Engineer: The target is a bacterial ABM domain-containing protein.

Target sequence: MATERKIGAFLEITMKVNESDRVAAASVYTKYRQPFLDTIAGAASKQLLVREEDVQVLHGFTSLAEAEGYLKSDLFNQDVVVELKPFFQAAPDIKIYSVVG

Starting minibinder: SAEEAEKEFKEMVKKNLNIFFKKYLKEVKEKKLGDELAKKLIEINKEAFKEAVKIYKRTEGKSFLPVAQSLLEKFWESEQLIKKYAKEKAAQ

Predicted starting complex, target first:
């Protein structure tokens, strides 16, 4: 295995997306997955989670401060949000959790 | 300093708001959706900035998450308003 990072925080961004838009929204996630991992300070993992009611991008960071740093970043604000906003059916929900165990 | 930190916060928020609201106003002009919508979007932009600063002071600058949530809510509100006006124009 190449590099392991200890995840100290998770950022959860949850979005309601119409079923007919799910493939297009997933394409945006896929487009920006590697740029996130390559360029965002503390980025350790990124996963797309799906269920009937919504979708969630689960981001792992080495620290909580780095998760908040991503929310301020150009990648998030100028690229990710810009391309995802056509699919929002409600304002996205954002949560950050510190890892305890 | 606290004064410098608040100034940097305000500049960052203005940058993010400008990214979206310049595009919104350009869309209103291009689709000819009218001055009423443009004025409403300008007011939403002003309220978004005021709310972001209010949150910053309430949290003593210690958490950006509620600011980010507040901005996304304003962007979503703006998108819905533009869609409403575009739909009404198309129905005429």
């Amino acid at each position: 295995m190449a590099t392991e990072r200890k995840i100290g925080a998770f950022l959860e961004i949850t979005m309601k997306v119409n079923e007919s838009d799910r493939v297009a929204a997933a394409s945006v996630y896929t487009k920006y997955r590697q740029p996130f991992l390559d360029t965002i300070a503390g980025a350790a993992s990124k996963q797309l989670l799906v269920r009937e009611e919504d979708v969630q991008v689960l981001h792992g960071f080495t620290s909580l401060a780095e998760a908040e740093g991503y929310l301020k970043s150009d990648l998030f604000n100028q690229d990710v949000v810009v391309e995802l906003k056509p699919f929002f059916q409600a304002a996205p929900d954002i949560k950050i959790y510190s890892v305890v165990g | 300093s606290a004064e410098e930190a608040e100034k940097e916060f305000k500049e960052m928020v203005k940058k993010n708001l400008n990214i979206f609201f310049k595009k919104y106003l350009k869309e209103v002009k291009e689709k000819k959706l009218g001055d009423e919508l443009a004025k409403k979007l300008i007011e939403i932009n002003k309220e978004a900035f005021k709310e972001a600063v209010k949150i910053y002071k309430r949290t003593e600058g210690k958490s950006f998450l509620p600011v980010a949530q507040s901005l996304l809510e304003k962007f979503w509100e703006s998108e819905q308003l533009i869609k409403k006006y575009a739909k009404e124009k198309a129905a005429q």

Analyst: Every structure and every effect on binding discussed here comes from a computed prediction of the complex, and none is measured.

Engineer: What does the swap L72D do to the starting binder?

Analyst: Predicted affinity decreases sharply. L72, on the binder's third helix, rests against the target's V81, P92 and I94, all nonpolar. With aspartate there, the binder cannot be placed reliably, probably because burying a charge among those side chains costs too much. The starting design remains the parent, the one that swaps are made on and compared with.

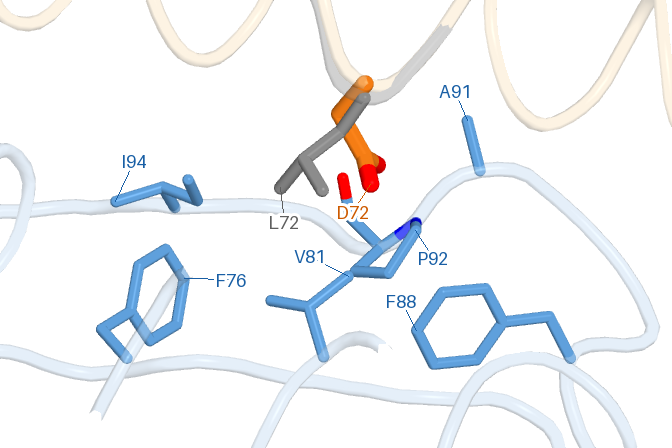
L72D laid onto the parent's pose, with the old side chain in gray, the new one in orange, and target residues including V81, F88, P92 and I94 in blue. Throughout, dashed lines are the polar contacts of just the one model drawn; a bond that most other predictions lack is treated as absent in the text.

Engineer: How about Q69M, on the same helix?

Analyst: It is expected to hurt. The binder's Q69 hydrogen-bonds to the target backbone at P92 and I94. Methionine has a similar reach but no amide to make those bonds. That is the likely cause, although this design's placement is too uncertain to show what methionine does instead.

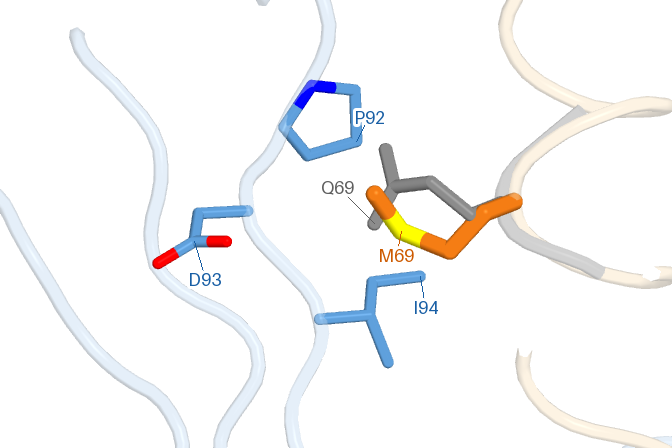
The Q69M swap beside target residues P92, D93 and I94.

Engineer: And M12L, on the binder's first helix?

Analyst: That design comes out far ahead in the prediction and becomes the parent. M12 only grazes the target's K72, whereas leucine settles against it. Lysine has a long hydrocarbon stem below its charged tip, and a branched, less flexible side chain may fit that stem better, though the visible change is modest for so large a gain.

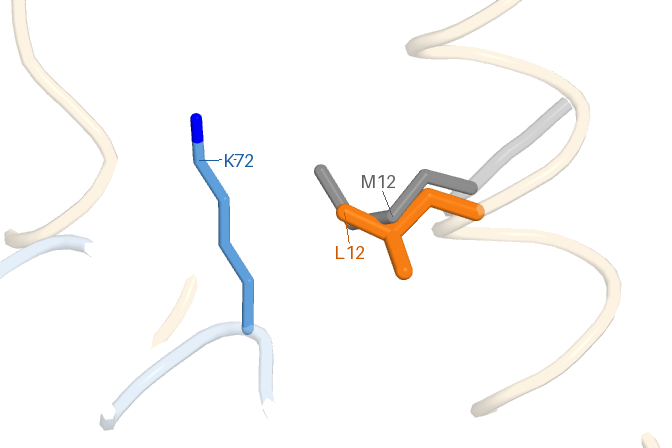
The M12L swap with the target's K72.

Engineer: With L12 in place, what happens with F64L?

Analyst: The predicted effect is strongly negative. F64, at the start of the third helix, lies against the target's L71 and K72, while its backbone hydrogen-bonds to the target's E68. The leucine design has no dependable bound arrangement. Leucine is still hydrophobic, so the ring's size or flat shape seems to matter.

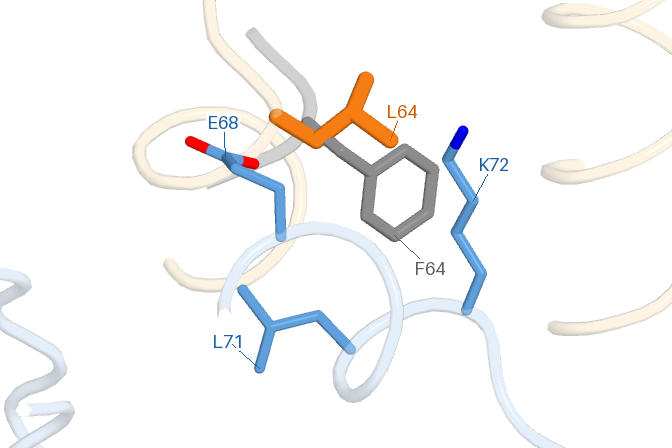
The F64L swap near E68, L71 and K72 of the target.

Engineer: What about K23Y, back on the first helix?

Analyst: Predicted affinity is essentially unchanged. Lysine and tyrosine each lean on the target's V82, which suggests that either a hydrocarbon stem or a ring can cover that valine adequately. The parent keeps K23.

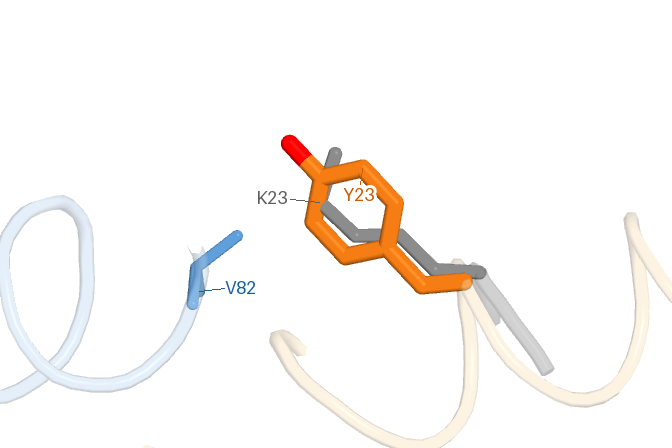
The K23Y swap next to target residue V82.

Engineer: How does F64Y fare?

Analyst: It is expected to help, and it joins L12 in the parent. Tyrosine preserves the backbone hydrogen bond to the target's E68 and the ring's contact with L71 and K72. Its hydroxyl might suit a partly exposed spot among charged residues, but no new bond appears, so the contacts don't explain the gain.

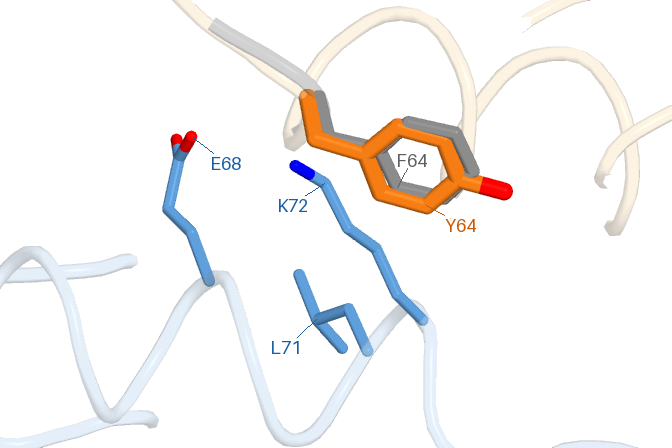
The F64Y swap with target residues E68, L71 and K72.

Engineer: And if that tyrosine becomes glutamate, Y64E?

Analyst: The design falls far behind in the prediction. Where tyrosine covers the target's L71 and K72, glutamate leaves the binder without a well-defined position. It removes the ring and brings a negative charge close to the target's E68, and either could contribute. Y64 stays.

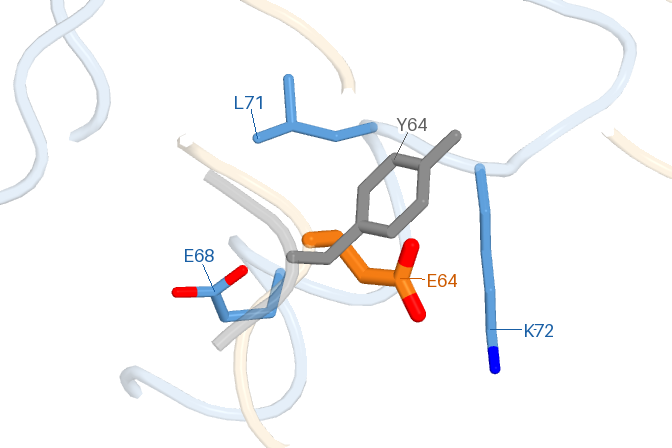
The Y64E swap alongside the target's E68, L71 and K72.

Engineer: What does glutamate do one position along, in L65E?

Analyst: The predicted effect is neutral. Like leucine, it lies along the target's strand at I94, K95 and I96 and keeps a backbone hydrogen bond to E68. It adds a hydrogen bond to the backbone of I96, and the binder's Y64 gains contact with the target's E68. The new bond may just repay the cost of drawing a carboxylate partly out of water. L65 is retained.

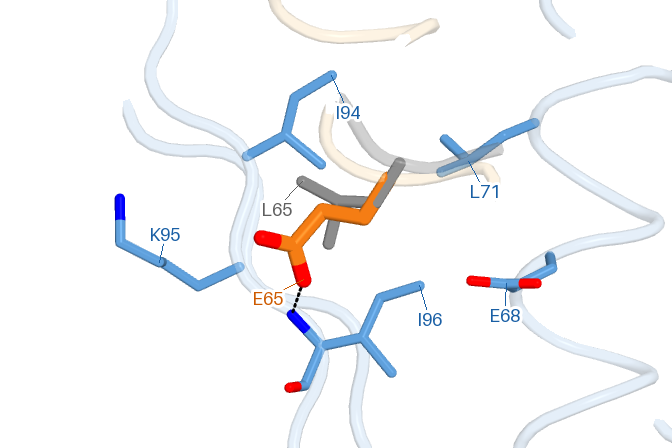
The L65E swap with target residues E68, L71, I94, K95 and I96.

Engineer: How does Q69N compare with the parent?

Analyst: Predicted affinity decreases. Asparagine still hydrogen-bonds to the target backbone at I94, but the bond to P92 is gone. Taken with the methionine design, this suggests that the position needs both an amide and glutamine's length to span that stretch of backbone. Q69 stays.

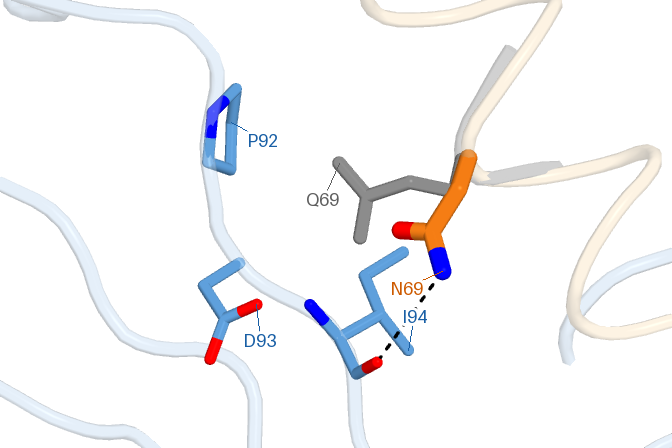
The Q69N swap near the target's P92, D93 and I94.

Engineer: What about E73L, on the third helix?

Analyst: It comes out level in the prediction, so it is not kept. Glutamate and leucine both touch A91, in a target loop. Alanine offers very little surface, which may be why a more hydrophobic partner gains nothing.

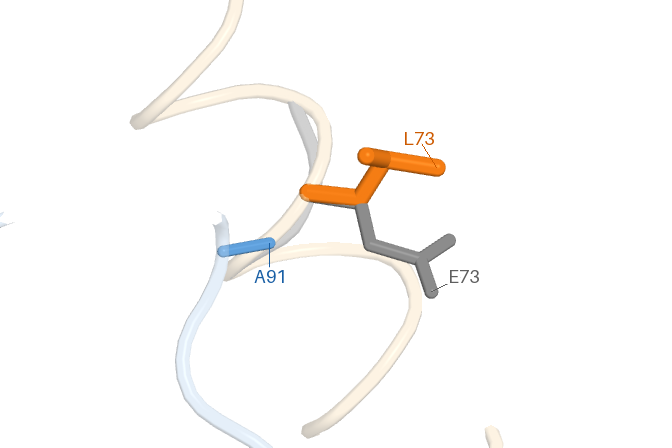
The E73L swap beside target residue A91.

Engineer: And W76V, a turn further on?

Analyst: It is expected to make little difference. The binder's W76 spreads across the target loop at F88, Q89, A90 and A91. Valine loses Q89 but holds the rest. Meanwhile the binder's Q80 gains a hydrogen bond to the backbone of Q89, and its L65 reaches the target's L71. Those gains may offset the smaller side chain. The parent keeps W76.

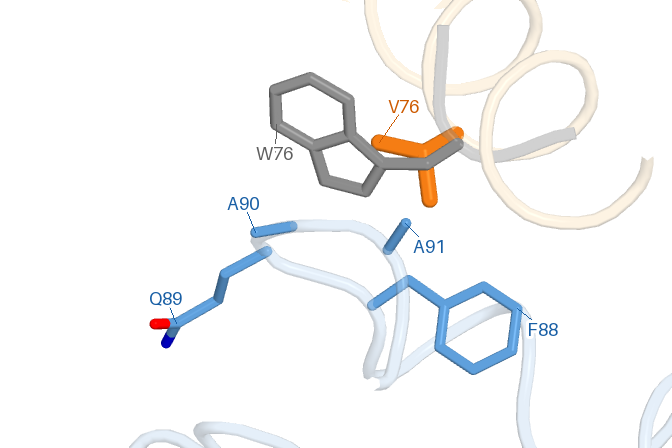
The W76V swap with F88, Q89, A90 and A91 of the target.

Engineer: What does E73V do?

Analyst: Predicted affinity holds about steady. Valine meets the target's A91 just as glutamate and leucine do, so this contact seems to depend little on charge or branching. E73 remains.

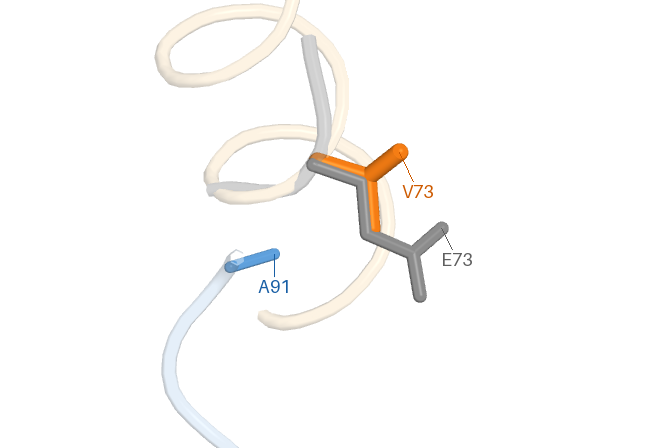
The E73V swap next to the target's A91.

Engineer: How does Y64N turn out?

Analyst: The predicted effect is negative. Asparagine keeps the backbone hydrogen bond to the target's E68, adds a bond to that residue's own backbone and still touches K72, but it loses L71. Elsewhere, the binder's K23, Y24 and L65 pick up the target's V82, K85 and L71 respectively, yet the design still trails. An aromatic ring over L71 and K72 appears to be worth more than the extra polar bond, and Y64 stays.

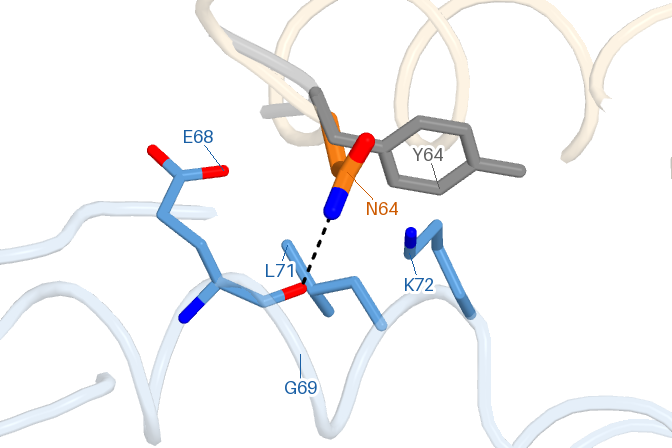
The Y64N swap among target residues E68, G69, L71 and K72.

Engineer: What about S63K, in the binder loop just before that helix?

Analyst: The design ties with the parent in the prediction. Serine hydrogen-bonds to the target's E68, whereas lysine hardly reaches it and forms no salt bridge despite the opposite charge. The binder's K23, Y24 and L65 gain the same contacts as in the previous design. Either the serine bond contributes little or those contacts compensate. S63 is kept.

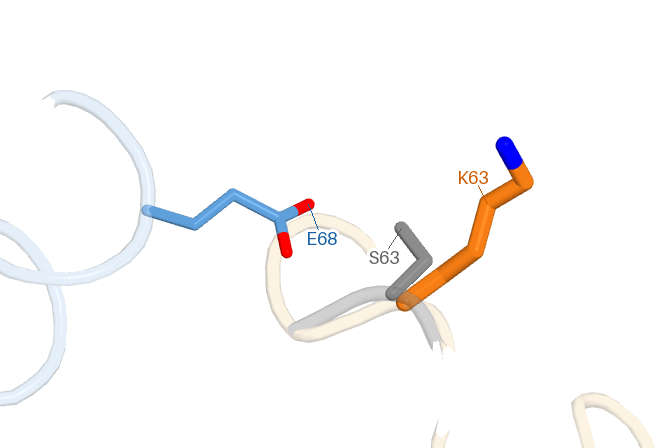
The S63K swap with target residue E68.

Engineer: Returning to the binder's position 72, what does L72G do?

Analyst: Predicted affinity decreases steeply. Glycine has no side chain to fill the space that leucine occupies against the target's V81, P92 and I94, and the binder's placement becomes uncertain. Glycine may also loosen the third helix. Since both a charged replacement and an empty space fare so poorly, leucine's nonpolar bulk probably anchors this part of the interface. The parent keeps L72.

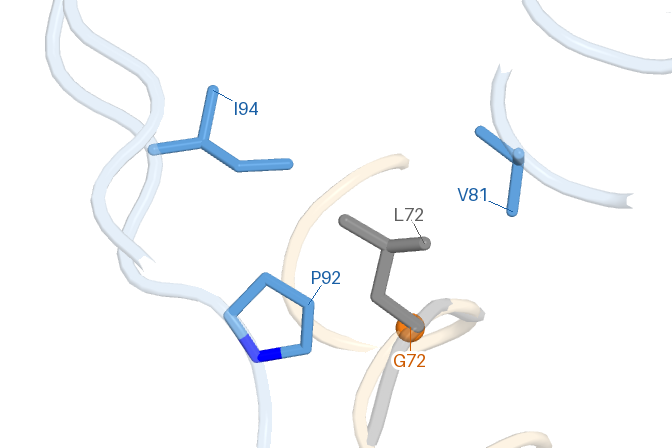
The L72G swap with target residues V81, P92 and I94.

Engineer: And K15R, on the first helix?

Analyst: No real change in affinity is predicted. Arginine forms a salt bridge with the target's D74, as lysine does, so either positive side chain seems to serve. The binder's F20, K23 and Y24 gain contact with the target's N77, V82 and K85 respectively, without evident benefit. The parent keeps K15.

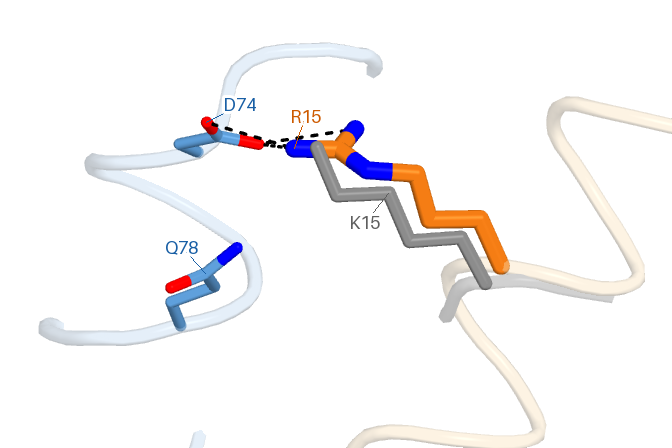
The K15R swap near the target's D74 and Q78.

Engineer: What happens with W76F?

Analyst: Predicted affinity increases, and the parent now carries L12, Y64 and F76. Phenylalanine covers the same target residues as tryptophan, F88 through A91, while the binder's K23 and Y24 come against the target's V82 and K85. Those additions also appear in designs that gain nothing, so they are a weak explanation. The smaller ring may sit more comfortably on the loop while still reaching Q89, which valine misses.

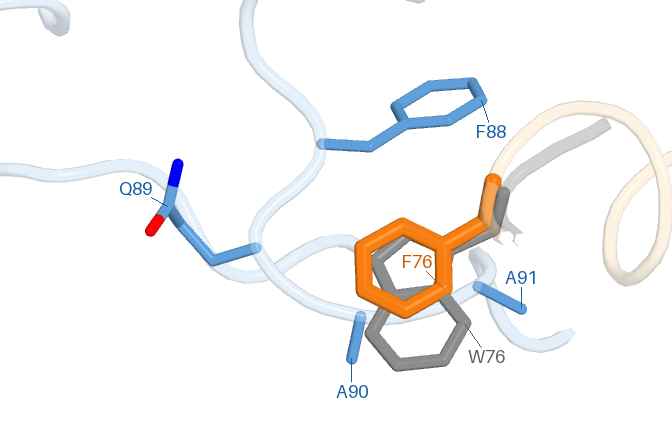
The W76F swap with target residues F88, Q89, A90 and A91.

Engineer: How about E79L, further along the third helix?

Analyst: It is expected to hurt badly. The binder's E79 lies against the target's K85 and forms a salt bridge with it. Leucine keeps the contact but cannot pair with the charge. The binder's I19 also loses the target's Q78, and its L72 loses V81, although its L65 and F75 gain L71 and V81. The salt bridge plausibly helps hold both helices in register on the target, and E79 stays.

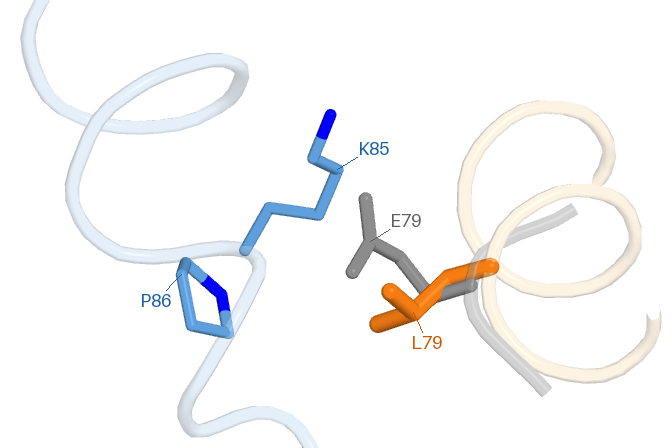
The E79L swap beside target residues K85 and P86.

Engineer: And F20H, on the first helix?

Analyst: The predicted effect is positive, and the swap is carried forward. F20 makes contact with the target's N77, V81, V82 and K85. Histidine stays against V81, V82 and K85 while hydrogen-bonding to K85 and to the backbone of N77. The binder's Y24 also gains a hydrogen bond to K85 and its F75 meets V81, while its L65 loses the backbone bond to the target's E68. A ring with polar nitrogens seems well matched to this mixed surface.

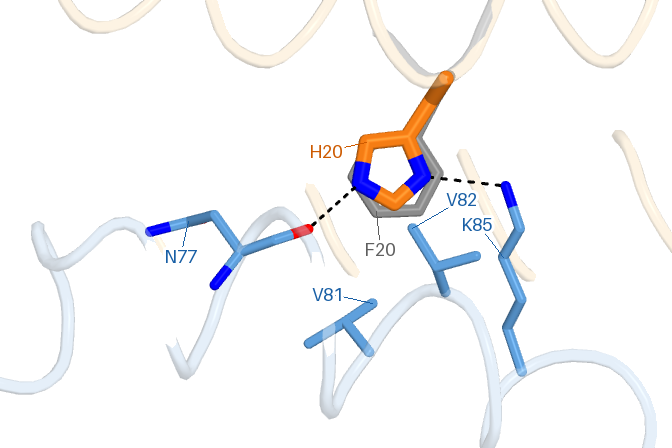
The F20H swap with the target's N77, V81, V82 and K85.

Engineer: Which design is best overall?

Analyst: The one combining M12L, F20H, F64Y and W76F. It comes out far ahead of the start in the prediction, and its interface is modelled with confidence.

Final sequence: SAEEAEKEFKELVKKNLNIHFKKYLKEVKEKKLGDELAKKLIEINKEAFKEAVKIYKRTEGKSYLPVAQSLLEKFFESEQLIKKYAKEKAAQ

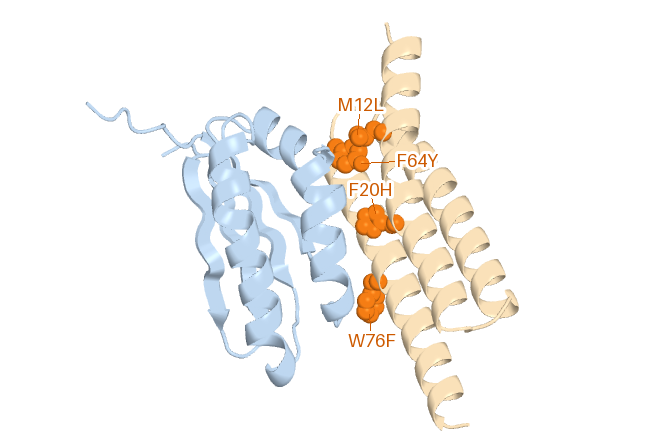
The whole final complex, with the target in pale blue, the binder in pale orange and the side chains that differ from the start as orange spheres.

Engineer: So what does this target want from a binder?

Analyst: On the binder's third helix, the predictions favor an aromatic ring at 64, preferably tyrosine, over the target's L71 and K72, and leucine at 72 against V81, P92 and I94. They favor glutamine at 69 to reach the target backbone, phenylalanine at 76 on the loop from F88 to A91, and glutamate at 79 to pair with K85. On the first helix, they favor leucine at 12 against the target's K72 and histidine at 20 between N77 and K85.

Binder positions 15, 23, 63, 65 and 73 tolerate the alternatives tried. The changes to avoid are putting aspartate or glycine at 72, removing the ring at 64, shortening or dropping the amide side chain at 69, and giving up the salt bridge at 79.